The target is a DUF192 domain-containing protein from Candidatus Pacearchaeota.

Target sequence: MVVINHKGKKINIPAKKVSFFSTGLIFRTKNTKNLWFRNLPKGNFSLTSLFVFFPFLVLWLDEKNNVIDTRIAGPFKLSIKTKRIFSSIIEIPLNKRNIKIINFFVGKGNI

Starting nanobody (VHH), numbered sequentially along the chain: DVQLQASGGGSVQAGGSLRLSCVASQNNVKFYIMGWYRQVPGSQRERVALIMDGNTYYAGSVEGRFTISRDNAKNSIYLQMNNLKPEDSAVYYCRAWTSDSYWGQGTQVTVSS

The two are predicted to dock like this:
């Protein structure tokens, strides 16, 4: 469970903590757990969804867990990036378990 | 360029039904999320319904009365609105997401008591 801040509201997201070296969502099904990548090198390096077979929501976070950028990413994208400097990332598969979280970001979150 | 065309609005008496349609201009664009929003003058647009991979979400005020559905072959969504109330009167907009989102033109729904 990770608490994040977006537009003045605190949101609890169930997520598995993973390291920088995790393969993430690669070769998993869309029903896999949400992933929280902590302890990333500071910067704005890109992600990939090569060998990811489902769409997911990406949240980029600063060190205080403020959401600083968001994107819906499709499968098989070479590069998924933000211009912002971030400290951690949450990847949220677009699935039934996450519908309320997705609804928040596309409704009140104005993405 | 993707364009969304919403239609099916109109005037109806309370308790009546309407069915809204939203069709994308291009069938070869894959949308990961599609939905319906509505706006009353002077208020922000509010989400009414979403559909994502066959899973649906409804605003509490419309749950049980409205049904969103999707036809992937036509790249379209629909909103069946039953048991309409005067407070459902609004301009209804469809919205769809790839990595970006796109809005349709509004269609007016007016429910008289």
């Amino acid at each position: 469970m990770v608490v994040i801040n977006h537009k003045g509201k605190k949101i609890n997201i169930p997520a598995k903590k993973v390291s920088f070296f995790s393969t993430g969502l690669i070769f998993r099904t869309k029903n896999t757990k949400n992933l929280w990548f902590r302890n990333l090198p500071k910067g704005n390096f890109s992600l990939t969804s090569l060998f990811v077979f489902f769409p997911f929501l990406v949240l980029w976070l600063d060190e205080k867990n403020n959401v600083i950028d968001t994107r819906i990413a499709g499968p098989f994208k070479l590069s998924i990036k933000t211009k912002r400097i971030f400290s951690s990332i949450i990847e949220i598969p677009l699935n039934k378990r996450n519908i309320k979280i997705i609804n928040f970001f596309v409704g009140k979150g104005n993405i | 360029d993707v364009q969304l065309q919403a239609s099916g609005g109109g005037s109806v008496q309370a308790g009546g039904s309407l069915r809204l349609s939203c069709v994308a201009s291009q069938n070869n664009v894959k949308f990961y999320i599609m939905g319906w929003y509505r706006q009353v003058p002077g208020s922000q647009r509010e989400r009414v319904a979403l559909i994502m991979d066959g899973n649906t979400y409804y605003a509490g005020s419309v749950e049980g009365r409205f049904t969103i559905s999707r036809d992937n072959a036509k790249n379209s969504i629909y909103l069946q609105m039953n048991n309409l109330k005067p407070e459902d009167s609004a301009v209804y907009y469809c919205r769809a997401w790839t990595s970006d989102s796109y809005w349709g033109q509004g269609t007016q729904v007016t429910v008289s008591s």

All the structures and outcomes below come from computation, and none has been checked by experiment.

Swapping in I33V/S99L is predicted to leave the nanobody a much weaker binder than the starting design. In CDR1, Ile33 rests against the target's Leu94, whereas the shorter valine meets Ile72 instead. In CDR3, Ser99 hydrogen-bonds to the backbone of target Ile72, which a leucine side chain cannot do. Leu99 lies against target Arg71, and the binder's Asp100 gains a salt bridge to that arginine. The new charge pair apparently fails to cover the losses, though either mutation could be responsible.

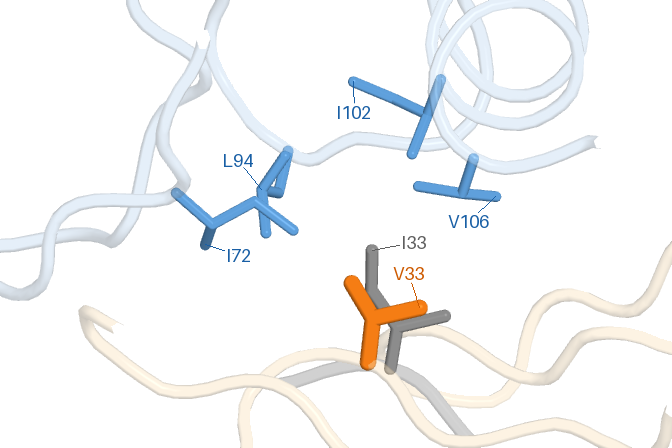
I33V near target Ile72, Leu94, Ile102 and Val106, with the old side chain in gray, the new one in orange and target residues in blue. The close-ups each come from a single predicted structure, whose polar contacts are dashed; some don't hold up in repeat predictions, and the text doesn't count them.

Modeling suggests that with L50V/W97Y the binder loses much of its affinity. Leu50 in CDR2 reaches the target's Asn103 and Val106, but valine reaches only Asn103. Tyr97 in CDR3 keeps the tryptophan's contacts with target Ile72 and Val106 and adds a hydrogen bond to the Val106 backbone. Elsewhere, the binder's Ser99 loses its backbone bond, and its Arg47 switches from the side chain of Asn103 to the backbone. Thinner packing at position 50 is one possible cause.

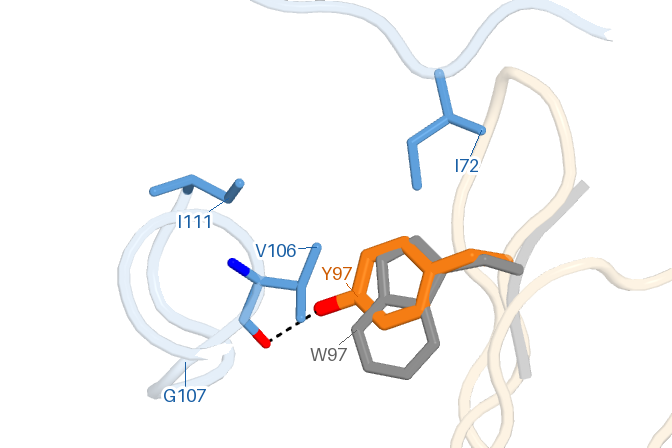
W97Y with target Ile72, Val106, Gly107 and Ile111.

I33N/L50V likely makes a far poorer binder than the starting design, which is still the current lead. The model cannot place this variant reliably, so there are no new contacts to read. Asparagine puts a polar amide where Ile33 met the target's Leu94, and valine shortens the side chain facing Asn103 and Val106. Both could plausibly weaken the hydrophobic fit.

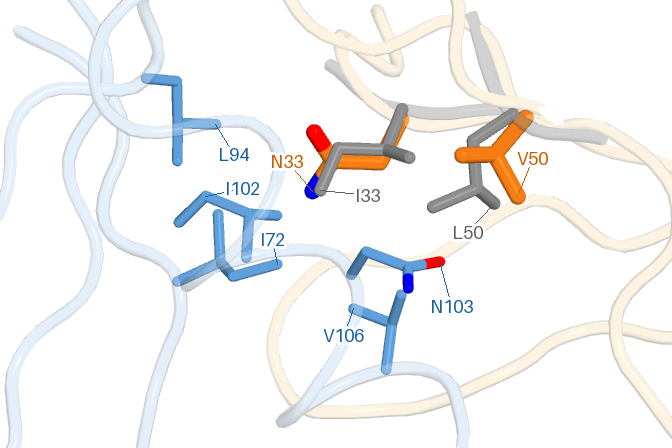
I33N/L50V laid onto the earlier design's pose, with target Ile72, Leu94, Ile102, Asn103 and Val106.

For the S99E variant, the predicted strength of binding grows. The serine's hydrogen bond to the backbone of target Ile72 gives way to a glutamate that lies along Ala73 and Lys77, hydrogen-bonds to the Gly74 backbone and forms a salt bridge with Lys77. This is a lone mutation, so the credit belongs to it. Glutamate probably suits the spot because it has both the reach and the charge to engage that lysine. S99E is carried forward in the new lead.

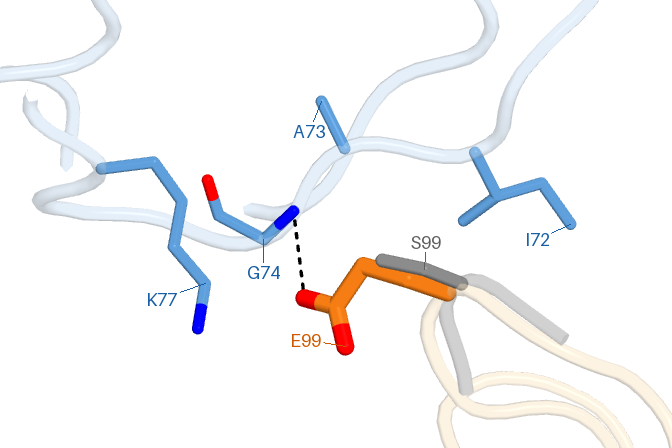
S99E with target Ile72, Ala73, Gly74 and Lys77.

Introducing Y32H/Y57K is expected to give a weaker binder than the current lead. Tyr32 in CDR1 spreads across the target's Pro55, Ile72, Gly74, Pro75 and Leu94, while histidine keeps only Pro55 and Ile72. Tyr57 in CDR2 lies along Ile99, Lys100 and Asn103 on a target helix, and lysine keeps only Asn103. Both sites lose coverage, and the new positive charge may also sit badly near Lys100.

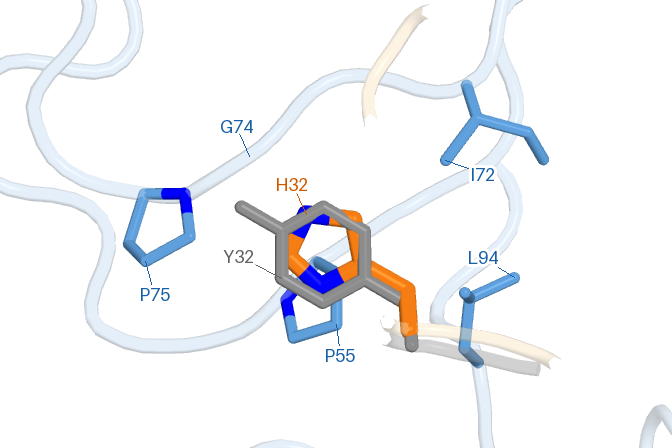
Y32H with target Pro55, Ile72, Gly74, Pro75 and Leu94.

With Y32N alone, the modeled affinity falls sharply. No dependable pose emerges for the complex. A small polar amide is presumably a poor substitute for a broad ring on the largely nonpolar patch around the target's Pro55, Ile72 and Leu94.

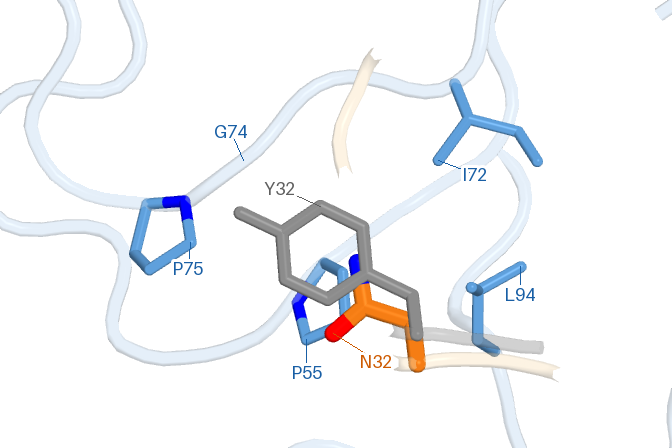
Y32N with target Pro55, Ile72, Gly74, Pro75 and Leu94.

T56F is likely on par with the current lead. Threonine at this CDR2 position only grazes the target's Ile99, and phenylalanine does no more. The binder's Asp53 settles against target Lys30, while its Tyr57 loses touch with Lys100. Extra hydrophobic bulk seems to earn nothing where it hardly meets the target, and the mutation is not kept.

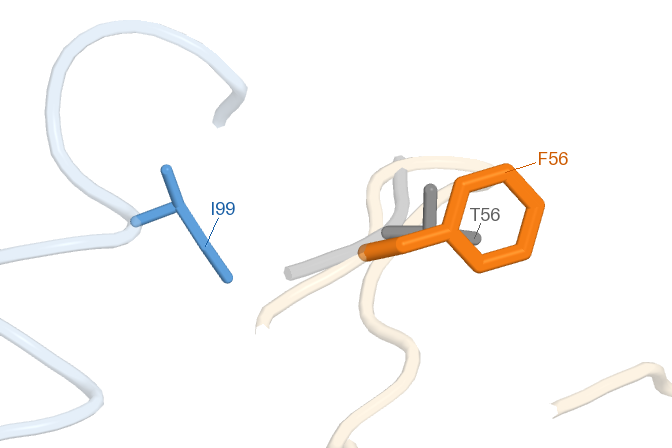
T56F beside target Ile99.

For L50I/Y57I, computed binding strengthens. Ile50 keeps the leucine's contacts with target Asn103 and Val106 and also reaches Ile99. Ile57 covers the same Ile99, Lys100 and Asn103 as the tyrosine did, so an aromatic ring does not appear essential there. The added contact at position 50 is a tempting explanation, but the two mutations arrive together and cannot be separated. Both join S99E in the current lead.

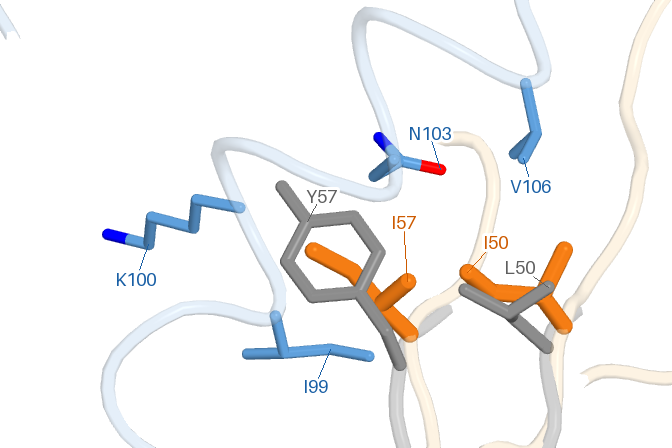
L50I/Y57I with target Ile99, Lys100, Asn103 and Val106.

Swapping in Y32M/E99T should, by the prediction, leave a much weaker binder. Met32 still touches the target's Pro55, Ile72 and Gly74 and picks up Ala73, but lets go of Leu94. Thr99, short and uncharged, leans on target Arg71 and gives up both the Lys77 salt bridge and the Gly74 backbone bond. A new hydrogen bond from the binder's Trp97 to the backbone of target Ile111 does not seem to compensate.

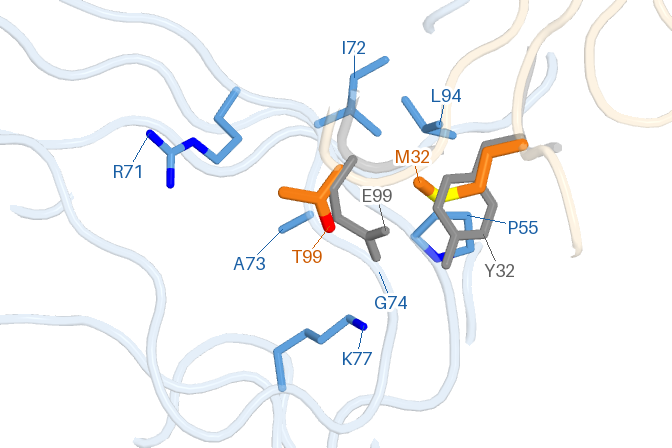
Y32M/E99T with target Pro55, Arg71, Ile72, Ala73, Gly74, Lys77 and Leu94.

Modeling indicates that D53Y/N55A costs the binder affinity. In CDR2, Asp53 forms a salt bridge with the target's Lys30, and tyrosine trades this for a contact with Leu94. Ala55 keeps the asparagine's contact with target Lys96 and adds Ile99. The extra nonpolar contact may be worth less than the lost charge pair, although removing the asparagine could matter too.

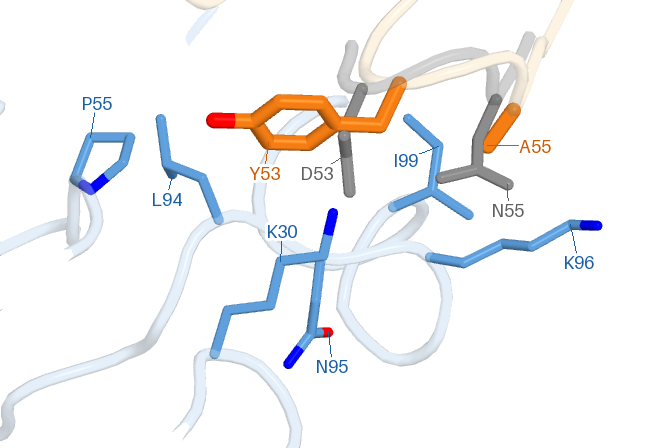
D53Y/N55A with target Lys30, Pro55, Leu94, Asn95, Lys96 and Ile99.

I57Y/W97Y likely gives a better binder than the current lead. Position 57 returns to its original tyrosine and still meets the target's Ile99, Lys100 and Asn103. Tyr97 holds on to target Ile72 and Val106, now touches Ile111 as well, and hydrogen-bonds to the Ile111 backbone. The new contacts are at position 97, but the gain belongs to the pair. W97Y also appeared in the much weaker L50V/W97Y design, so its value may depend on the residues around it. The lead now differs from the start by L50I/W97Y/S99E.

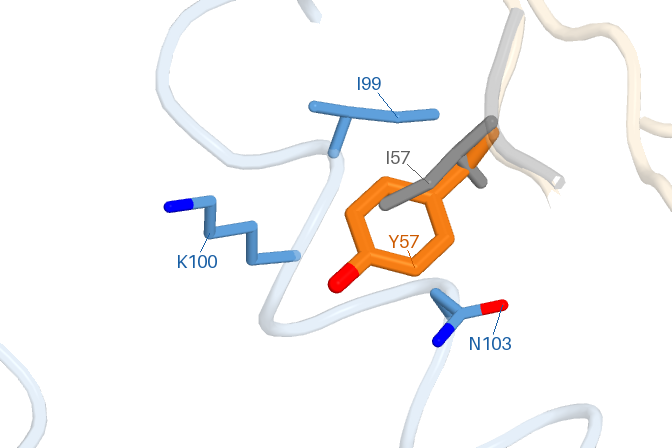
I57Y with target Ile99, Lys100 and Asn103.

For the D53T/T98W variant, predicted binding shrinks a great deal. Thr53 only skims the target's Lys30 and Leu94, and the salt bridge is gone. Trp98 in CDR3, for all its size, is hardly more engaged than the threonine it replaces. Neighboring contacts shift too: the binder's Tyr32 trades target Leu94 for Pro75, Ile50 loses Val106 and Glu99 loses Ala73, while Arg47 and Arg95 find new backbone bonds. Losing Asp53 again coincides with a setback, though the bulky tryptophan may share the blame.

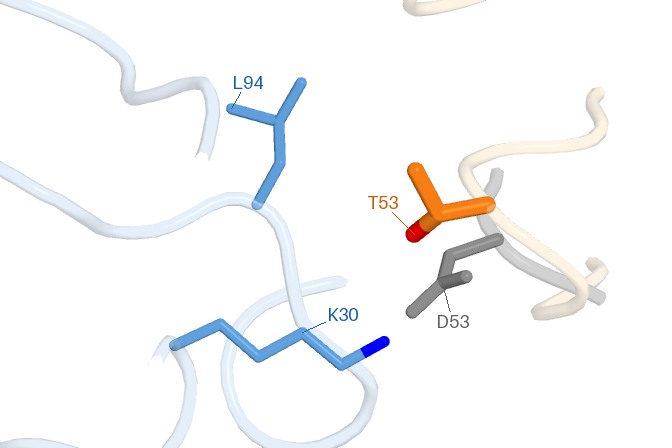
D53T with target Lys30 and Leu94.

Putting in Y32H/E99L is expected to leave the nanobody a far weaker binder. The model finds no trustworthy placement for it. Histidine covered less of the target than Tyr32 in an earlier design, and leucine can neither pair with target Lys77 nor hydrogen-bond to Gly74. Weakening both holds on this loop at once is a reasonable explanation.

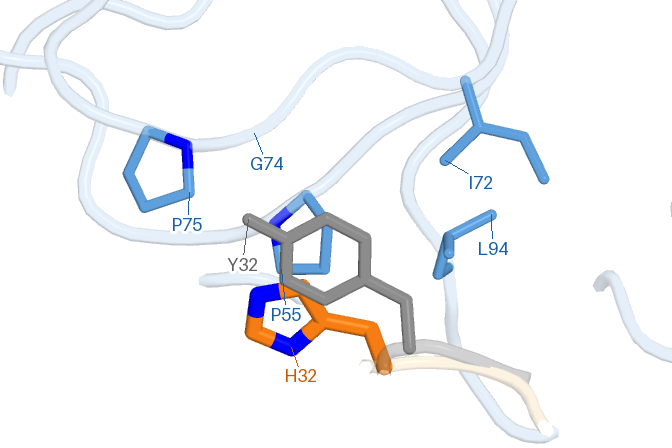
Y32H with target Pro55, Ile72, Gly74, Pro75 and Leu94.

The model suggests that with Y32M by itself the binder loses a large share of its affinity. Methionine touches the target's Pro55, Ala73 and Gly74 but no longer Ile72 or Leu94, and the binder's Glu99 loses its contact with Ala73. Here the drop can be assigned to position 32. Hydrophobicity alone appears insufficient, perhaps because a thin, flexible chain cannot span the patch as a flat ring does.

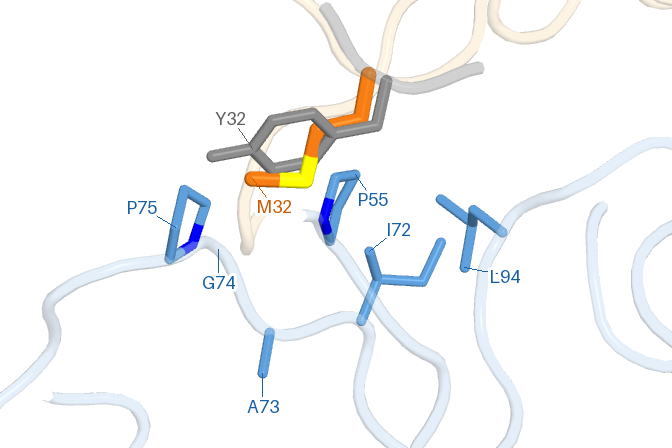
Y32M with target Pro55, Ile72, Ala73, Gly74, Pro75 and Leu94.

Y32V is likely a far poorer binder than the current lead. Its position on the target is too uncertain to interpret. Valine is nonpolar but probably too short to bridge the target's Pro55, Ile72, Gly74 and Leu94. Together with asparagine and methionine, it points to the size and shape of the tyrosine as what matters.

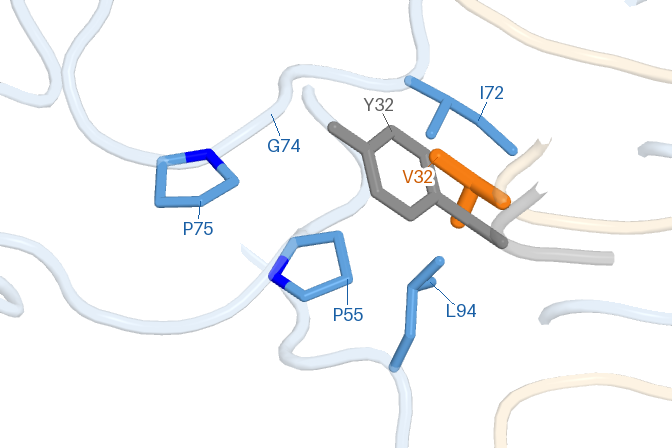
Y32V with target Pro55, Ile72, Gly74, Pro75 and Leu94.

For N55D/R95Y, the computed strength of binding drops steeply. Asp55 stays against the target's Lys96, bonds to its backbone and gains a salt bridge with Lys30. In CDR3, Tyr95 exchanges the arginine's bond to the backbone of target Ile111 for one to Gly107, and rests on Val106 and Gly107. The binder's Ile33 and Tyr37 gain contacts, but Tyr37 loses its bond to the Val106 backbone, Tyr32 loses Leu94 and Ile50 loses Asn103. With so many gains, the contacts do not clearly explain the result, though the new ones may come at the expense of a better fit.

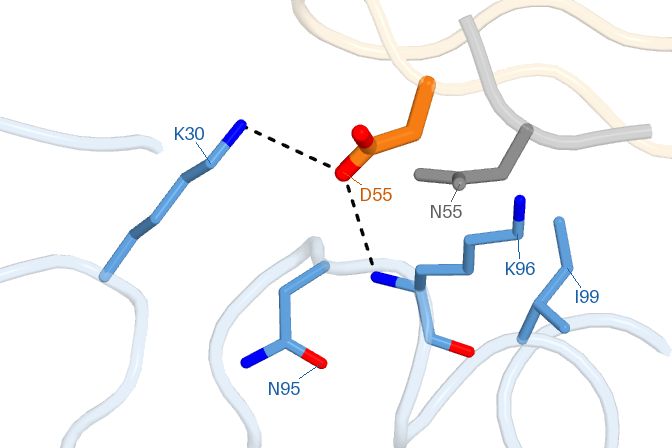
N55D with target Lys30, Asn95, Lys96 and Ile99.

Swapping in N55L is predicted to leave a weaker binder. Leucine meets the target's Lys96 just as asparagine does, while the binder's Ile50 slips away from target Ile99. The mutation brings no new partner and may disturb how CDR2 sits. Since the designs with alanine or aspartate here also fared worse, albeit alongside other mutations, asparagine may simply suit this loop.

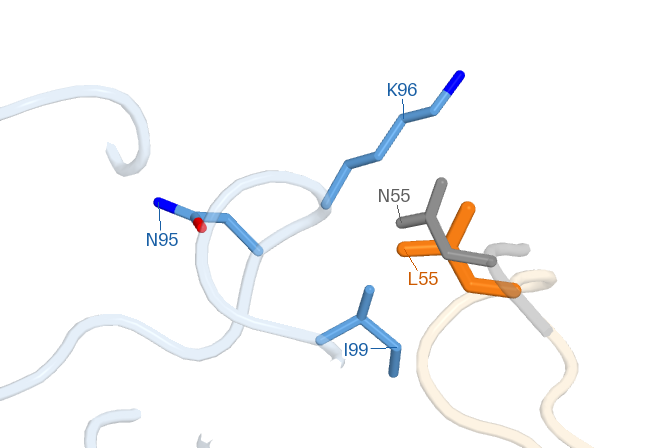
N55L with target Asn95, Lys96 and Ile99.

The best design overall is L50I/W97Y/S99E, which has a confidently modeled interface and is predicted to bind far better than the starting nanobody.

Final sequence: DVQLQASGGGSVQAGGSLRLSCVASQNNVKFYIMGWYRQVPGSQRERVAIIMDGNTYYAGSVEGRFTISRDNAKNSIYLQMNNLKPEDSAVYYCRAYTEDSYWGQGTQVTVSS

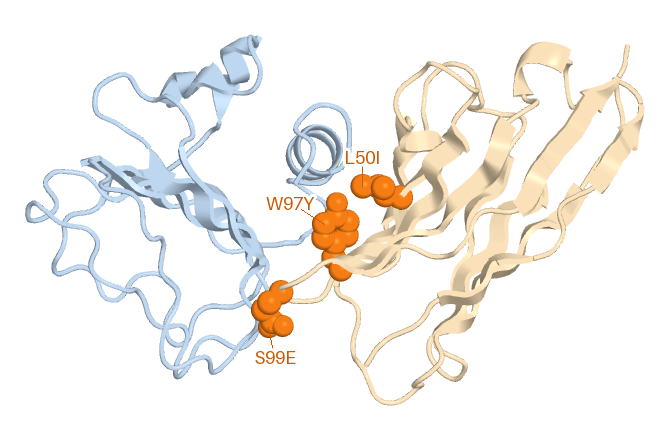
The final complex, with the target in pale blue, the binder in pale orange and the side chains that differ from the start as orange spheres.

For this target, the predictions favor tyrosine at binder position 32, covering the target's Pro55, Ile72, Gly74 and Leu94, and glutamate at 99, engaging Lys77 and the Gly74 backbone. These have the clearest support, because single mutations test both. An aspartate at 53, paired with target Lys30, also looks worth keeping.

Along the target's helical face from Ile99 to Val106, the favored binder side chains are largely hydrophobic: Ile33, Ile50, Met52 and either tyrosine or isoleucine at 57. Tyr97 links target Ile72, Val106 and Ile111. The binder's polar contacts come from Tyr37 to the Val106 backbone, Arg47 to Asn103 and Arg95 to the Ile111 backbone, with Asn55 beside Lys96. Positions 37, 47 and 52 were never mutated, so their importance rests on the modeled contacts alone.

The predictions argue against smaller or nonaromatic residues at 32 and against leucine at 55. On the weaker evidence of paired mutations, they also disfavor shortening 33 or 50, removing the acid at 53 or 99, and placing lysine at 57. Added bulk at 56 or 98, which scarcely reach the target, shows no predicted benefit.